Minibinder variants against a PRD domain-containing protein from Brevibacillus

Target sequence: MRMMISIVEEVAKLSPIQDTEASELTKLLEDIQELTSQIPLTINKERWIAMGVHLLAFMRRVQNKERLAAMDLSLMEEGDVRLQQISQKVLDAYGMQYGFSVEPIEIFLLQVHLETAKALLEETN

Starting binder sequence: SVAEAVERGAREYAEAGTGEEIAEAQLRLAQRLERAARSEESRRGVRRAMRMFERYLESQRRRQ

Structure prediction before any mutation:
Amino acid sequence: MRMMISIVEEVAKLSPIQDTEASELTKLLEDIQELTSQIPLTINKERWIAMGVHLLAFMRRVQNKERLAAMDLSLMEEGDVRLQQISQKVLDAYGMQYGFSVEPIEIFLLQVHLETAKALLEETN
Amino acid sequence: SVAEAVERGAREYAEAGTGEEIAEAQLRLAQRLERAARSEESRRGVRRAMRMFERYLESQRRRQ
């Protein structure tokens, strides 16, 4: 059984989610899992669930053509470039599916989830 | 519980209309899941997210 199906089931327990949304959310989480498996990063179950909730909201913003206010781009210069590239690649691929260009604020917000997991790993002694 | 945390998180995300509100929802969801799962890993990660979001929120105030 694919692990991300289980994560999406947790996300769906109390929030109505359409079958197409569940399928697309599973794919997004699997893409992140594949890309992060190529770097020394461990993401626990709770973080996957939190990312799933976040990504569902992102997907709905894309489908509704909703944009968040622009951010100060200098803030994108901080953080791990590998995590930023993973975030951009996954979100851009989804946005292109719907003809929607993904802005830096969306990349930043997903990147923060990955940065959190990285910070936890670095503090393990 | 995890189910309660997911329900609240989904509502907060749905009600959020700004990047600031999304960032706050993201932090609160992490905190709720940390408590529900009793995960020490989530606790440390929440502190990291706090610092990153503080810089973002500060930058948004300058734009207003």

All structures and binding outcomes here are computed predictions, not laboratory measurements.

1. What is the expected affinity change for the binder's E7N/Y56E variant? A large decrease, so the starting design remains the reference. There, binder Glu7 rests on target Leu14, and binder Tyr56 lies against target Met71, Leu75, Ile105 and Phe108. The candidate cannot be placed reliably on the target. Offering a carboxylate to that nonpolar patch in place of an aromatic ring is a likely cause, though the two replacements are not tested separately.

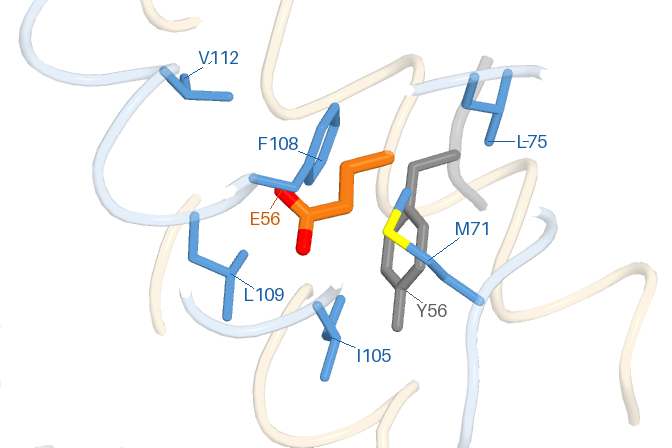
Y56E laid onto the reference pose, with the old side chain gray, the new one orange, and target residues including Met71, Leu75, Ile105 and Phe108 blue. Only one of the repeated predictions is pictured each time, with dashes for its possible hydrogen bonds; the text follows the consensus of the predictions, so the two can differ.

2. What does V46I do to the predicted interaction with the target? Nothing notable; the interaction holds and the reference stays. Binder Val46, in helix 3, only grazes target Thr116, whereas the larger isoleucine reaches target Leu120. Meanwhile binder Leu29 loses its contact with target Ala50, so the gain and the loss may cancel.

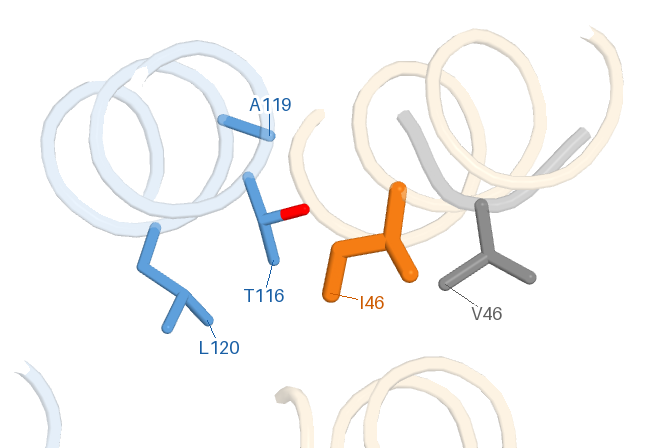
V46I near target Thr116, Ala119 and Leu120, with the old binder laid onto the new pose.

3. Does G19A/M52L weaken or strengthen predicted binding? It weakens it, and neither replacement is kept. In the reference, binder Gly19 just brushes target Leu68, while binder Met52 lies across target Phe108, Val112 and Glu115. Alanine adds a methyl group, and leucine is branched where methionine is long and flexible. Either could disturb the fit, but the candidate has no trustworthy pose to show how.

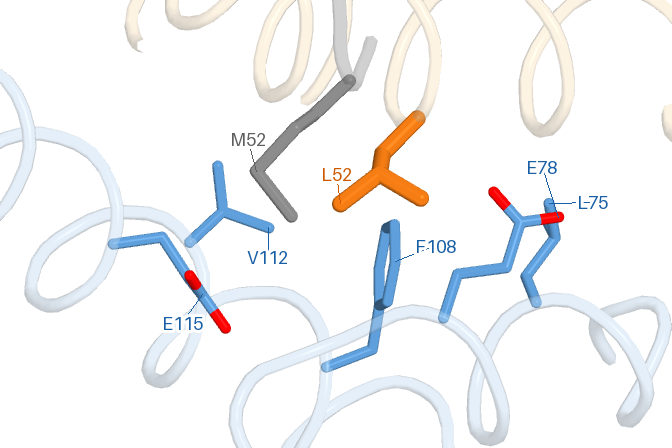
M52L among target Leu75, Glu78, Phe108, Val112 and Glu115.

4. If we introduce A23E, should we expect the binder to improve? No, expect a steep decline; the reference is unchanged. Binder Ala23, in helix 2, makes only glancing contact with target Leu109, and the candidate's position on the target is uncertain. A long, charged side chain is probably hard to accommodate beside that leucine. Even a residue with little contact can be costly to replace.

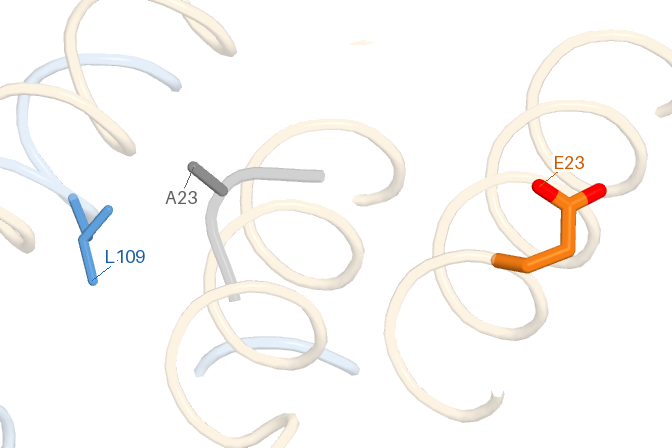
A23E beside target Leu109, with the candidate laid onto the reference pose.

5. Does L29E damage binding to the target? It doesn't; predicted binding improves greatly, and this candidate becomes the reference. Binder Leu29, in helix 2, sits against target Ala50, whereas Glu29 forms a salt bridge with target Arg47. The pose shifts too: binder Val2 meets target Glu123, and binder Ala3 and Val6 meet target Glu46. Binder Glu7 leaves target Leu14, and binder Tyr13 no longer rests on target Val53 and His54. The new charge pair and seating appear to outweigh those losses.

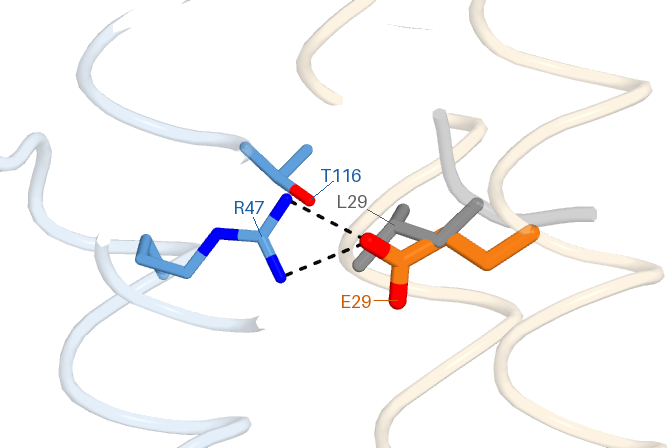
L29E with target Arg47 and Thr116, the old binder laid onto the new pose.

6. What affinity change is expected for E41R? None to speak of, so it is not carried forward. Binder Glu41, in helix 3, touches target Glu122, bringing negative charges together. Arg41 keeps the contact and turns it into a salt bridge. This looks favorable, but target Glu122 lies in a loop near the chain's end, where mobility and water may blunt both attraction and repulsion.

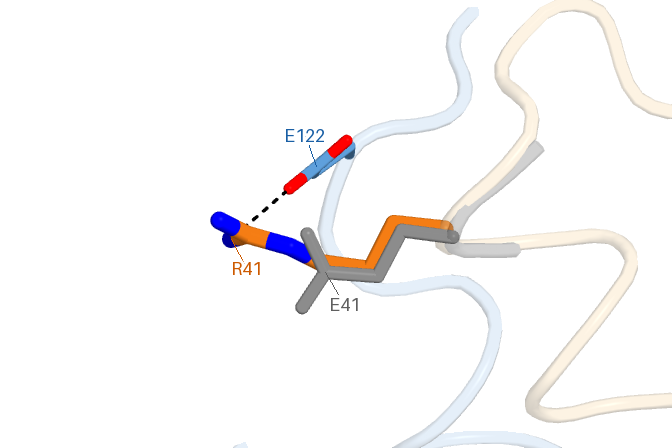
E41R beside target Glu122.

7. What does V6T/E7R do to the modelled interaction? It tightens it, and both replacements join the reference. In binder helix 1, Thr6 lies against target Glu46 and Arg47 just as valine does. Binder Glu7 sits against the like-charged target Glu46, whereas Arg7 makes a salt bridge with it. Elsewhere, binder Arg55 loses touch with target Leu75. The charge reversal is a plausible explanation, although its share cannot be separated from the threonine's.

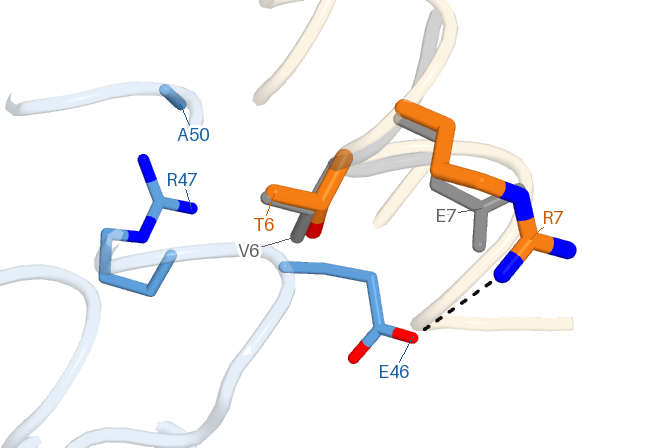
V6T/E7R with target Glu46, Arg47 and Ala50.

8. Is Y13N/S39H predicted to weaken or strengthen binding? Neither; it's steady, and the reference stands. Binder Tyr13 rests on target Ala50 and His113, while the smaller Asn13 only skims target Val53, His54 and His113. In the binder's loop, His39 retains serine's backbone hydrogen bond to target Glu123 and adds hydrogen bonds to that residue and the backbone of target Glu122. Gains in the loop may offset lost packing in helix 1, or both may matter little.

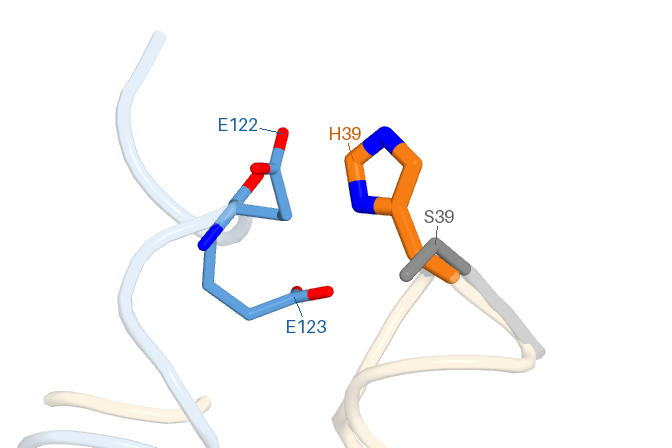
S39H beside target Glu122 and Glu123.

9. Should we expect A37V/S39A to improve the binder? No, expect no meaningful change; the pair is set aside. In the binder's loop, Val37 makes fuller contact with target Glu123 than alanine does. Binder Ala39 keeps the hydrogen bond to that glutamate, since a backbone bond needs no serine hydroxyl. Binder Val2 and Val46 lose their contacts with target Glu123 and Leu120, respectively, perhaps cancelling any gain.

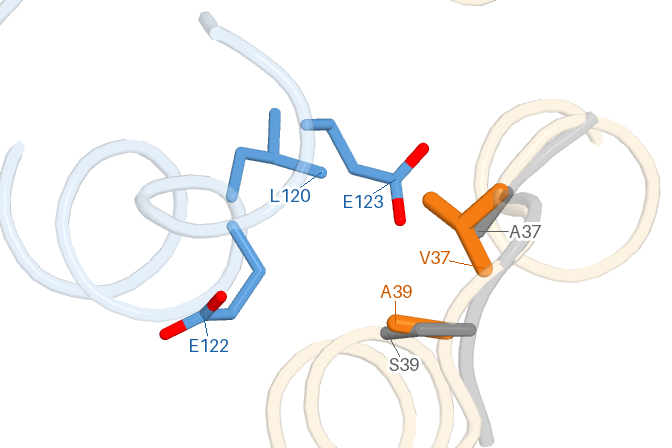
A37V/S39A with target Leu120, Glu122 and Glu123.

10. Does E29D/R38Y damage predicted binding? It does; binding suffers badly, and the reference keeps Glu29 and Arg38. Binder Asp29 still forms a salt bridge with target Arg47, and binder Tyr38 preserves the loop's backbone hydrogen bond to target Glu123, so the contacts do not explain the drop. The shorter aspartate might pair less comfortably, or arginine's positive charge might be missed near the target's acidic end.

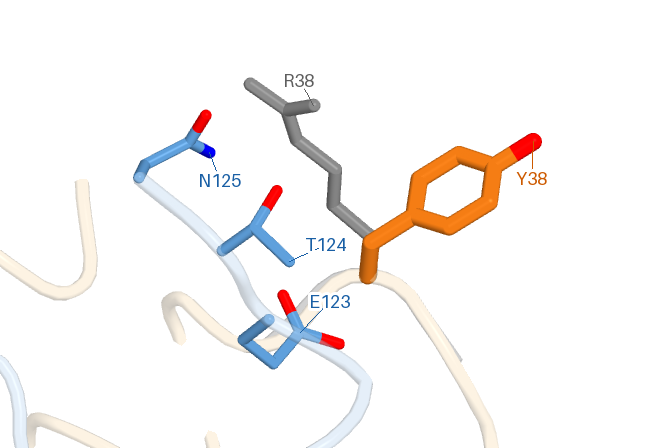
R38Y beside target Glu123, Thr124 and Asn125.

11. What is the expected affinity change for E41R now that the reference carries V6T/E7R? Again essentially none, and Glu41 stays. Binder Arg41 once more replaces a like-charge approach to target Glu122 with a salt bridge, and binder Arg55 regains contact with target Leu75. A salt bridge's value evidently depends on where it sits.

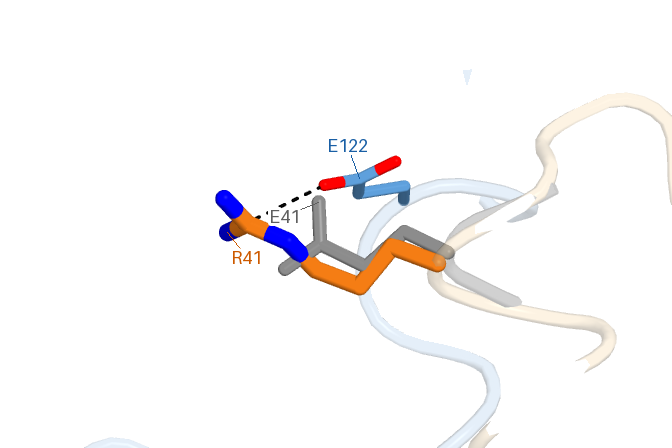
E41R next to target Glu122.

12. What does E41H do to the computed interaction? Very little; it holds, and so does the reference. Binder His41 lies against target Glu122 without glutamate's negative charge. Acidic, basic and largely neutral side chains all fare alike here, suggesting that this position contributes little.

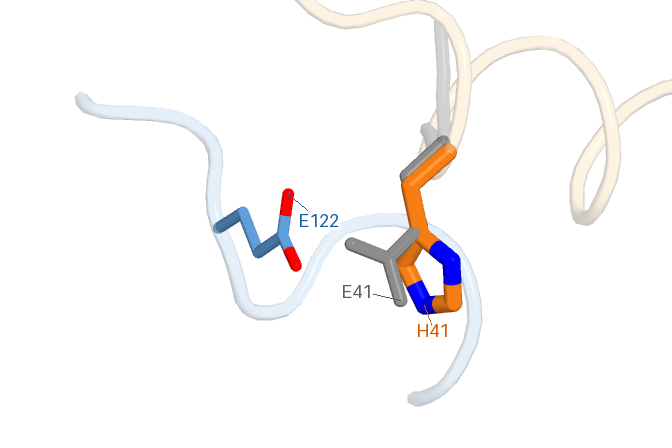
E41H beside target Glu122.

13. Does A10E/G19E weaken or strengthen modelled binding? It weakens it sharply, and the candidate is dropped. Binder Ala10, in helix 1, sits on target Ala50. Glu10 also reaches target Ile49, but brings its charge close to target Glu46. Binder Glu19 goes beyond glycine's faint contact, lying against target Leu68 and Ala69 and hydrogen bonding to the latter's backbone. Repulsion, or the cost of stripping water from carboxylates beside nonpolar residues, may outweigh the added contacts; neither replacement can be blamed alone.

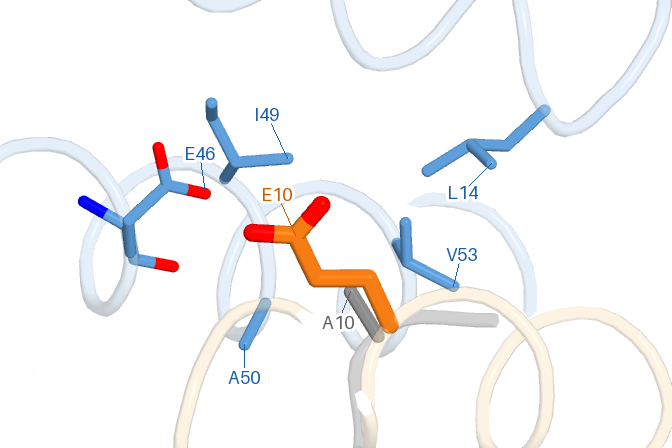
A10E among target Leu14, Glu46, Ile49, Ala50 and Val53.

14. If we introduce A10L/R55Y, should we expect an improvement? No, expect about the same binding, which leaves the reference in place. Binder Leu10 extends alanine's contact with target Ala50 to target Leu14 and Ile49, a chemically suitable nonpolar surface. In binder helix 3, Tyr55 rests on target Leu75 but gives up arginine's salt bridge to target Glu78. The effects may balance, or each may be small.

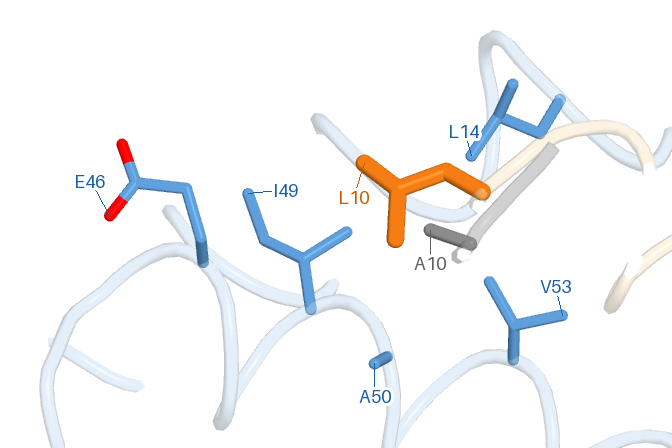
A10L among target Leu14, Glu46, Ile49, Ala50 and Val53.

15. Is S39D predicted to damage binding? It is; binding suffers, and Ser39 is retained. Binder Asp39 loses the backbone hydrogen bond to target Glu123 and scarcely meets it or target Glu122. Binder Val2 and Ser42 also lose interactions with target Glu123, and binder Val46 parts from target Leu120. Because candidates with histidine or alanine here hold steady, repulsion from the target's glutamates is a likelier cause than the loss of serine itself.

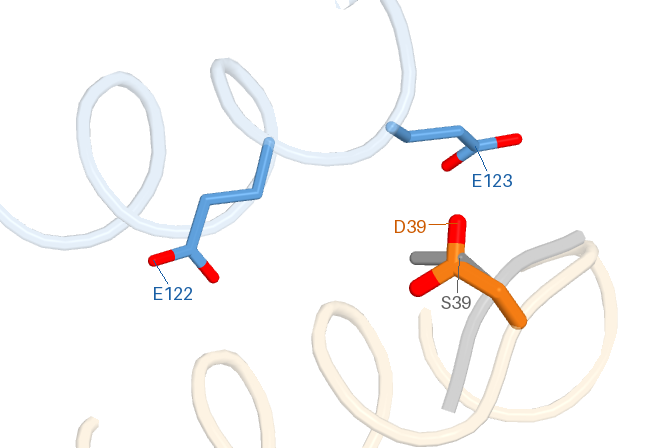
S39D near target Glu122 and Glu123.

16. What affinity change should we expect from I22F/R38E? A decrease, so neither is adopted. Binder Ile22, in helix 2, makes a nonpolar contact with target Leu109, whereas the bulkier Phe22 meets target His54 instead. Binder Glu38 keeps the backbone hydrogen bond to target Glu123 but sets a like charge beside it. The altered packing, the repulsion or both could be responsible.

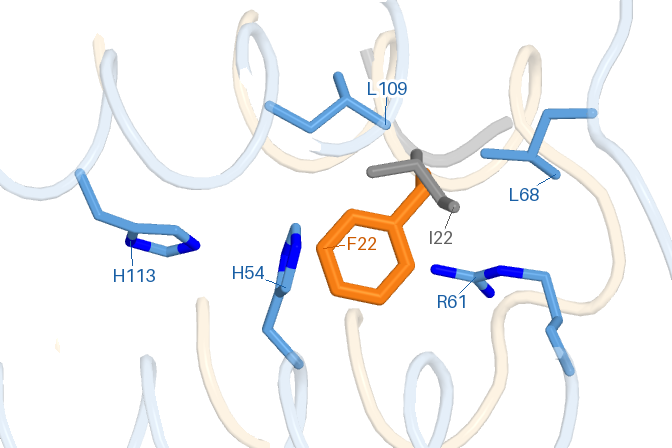
I22F among target His54, Arg61, Leu68, Leu109 and His113.

17. What does A49V/F53L do to the predicted interaction? It tightens it, making this candidate the reference. In binder helix 3, Ala49 hardly reaches target Val112 and Thr116, while Val49 settles against target Glu115. Binder Leu53 keeps phenylalanine's contact with target Val112. Binder Gln26 gains contact with target Val112 and a hydrogen bond to target His113, while binder Met52 trades target Phe108 for Gly79. Enlarging one side chain and trimming another a turn away may seat the helix better, but the credit belongs to the pair.

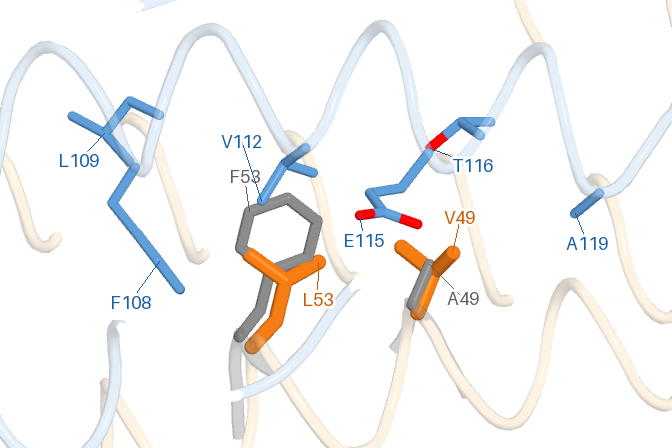
A49V/F53L with target Phe108, Leu109, Val112, Glu115, Thr116 and Ala119.

18. Does A37V/M52L weaken or strengthen predicted binding? Neither; it's steady, and the reference is retained. Binder Val37 again makes fuller contact with target Glu123, and binder Leu52 exchanges methionine's contacts with target Gly79 and Glu115 for target Glu78 and Phe108, apparently an even trade. Leucine's acceptability here casts suspicion on G19A in the third candidate, although the surrounding sequence and pose differ.

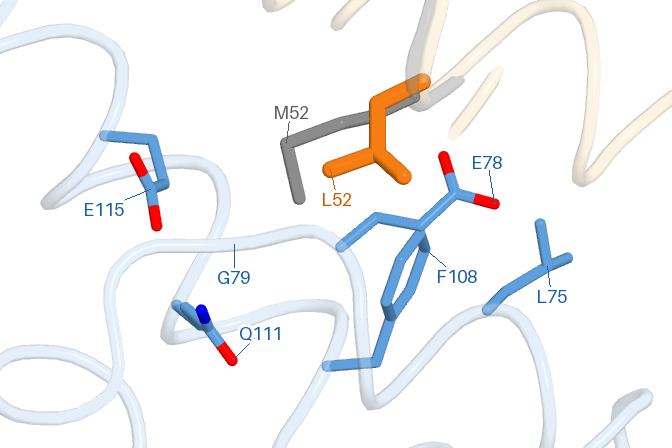
M52L among target Leu75, Glu78, Gly79, Phe108, Gln111 and Glu115.

The best design overall is candidate 17, which carries V6T/E7R/L29E/A49V/F53L and is predicted to bind far better than the start.

Its sequence: SVAEATRRGAREYAEAGTGEEIAEAQLREAQRLERAARSEESRRGVRRVMRMLERYLESQRRRQ

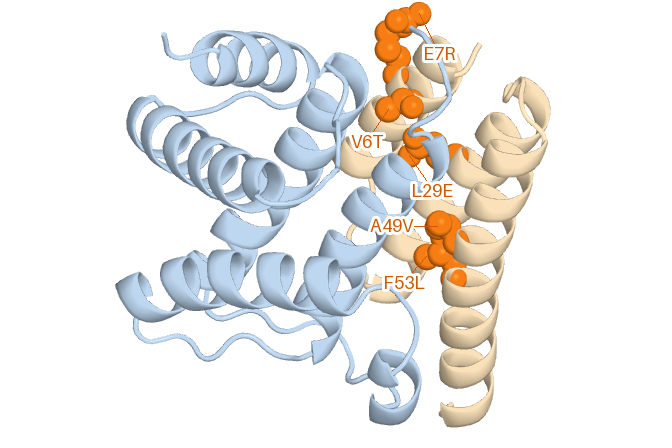
The whole final complex, with the target pale blue, the binder pale orange and the side chains that differ from the start as orange spheres.

The predictions favor a binder that complements the target's neighboring Glu46 and Arg47. Binder Glu29, paired with target Arg47, has the clearest support; binder Arg7, paired with target Glu46, is favored together with Thr6. They also favor medium-sized aliphatic side chains along the target helix bearing Leu109, Val112 and Glu115, met by binder Ile22, Leu53 and Val49, with binder Gln26 supplying hydrogen bonds. Binder Tyr56 presents an aromatic ring to target Met71, Ile105 and Phe108. The evidence for these packing positions comes from paired replacements.

Binder position 41 accepts either charge, and positions 37, 46 and 52 tolerate modest nonpolar changes in at least one background. The predictions disfavor glutamate at binder position 23 and aspartate at 39 and, less certainly, acids at 10, 19, 38 and 56 or the E29D/R38Y pair. On this target, added negative charge is favored where it meets a positive partner, and is best kept away from nonpolar patches and the target's own glutamates.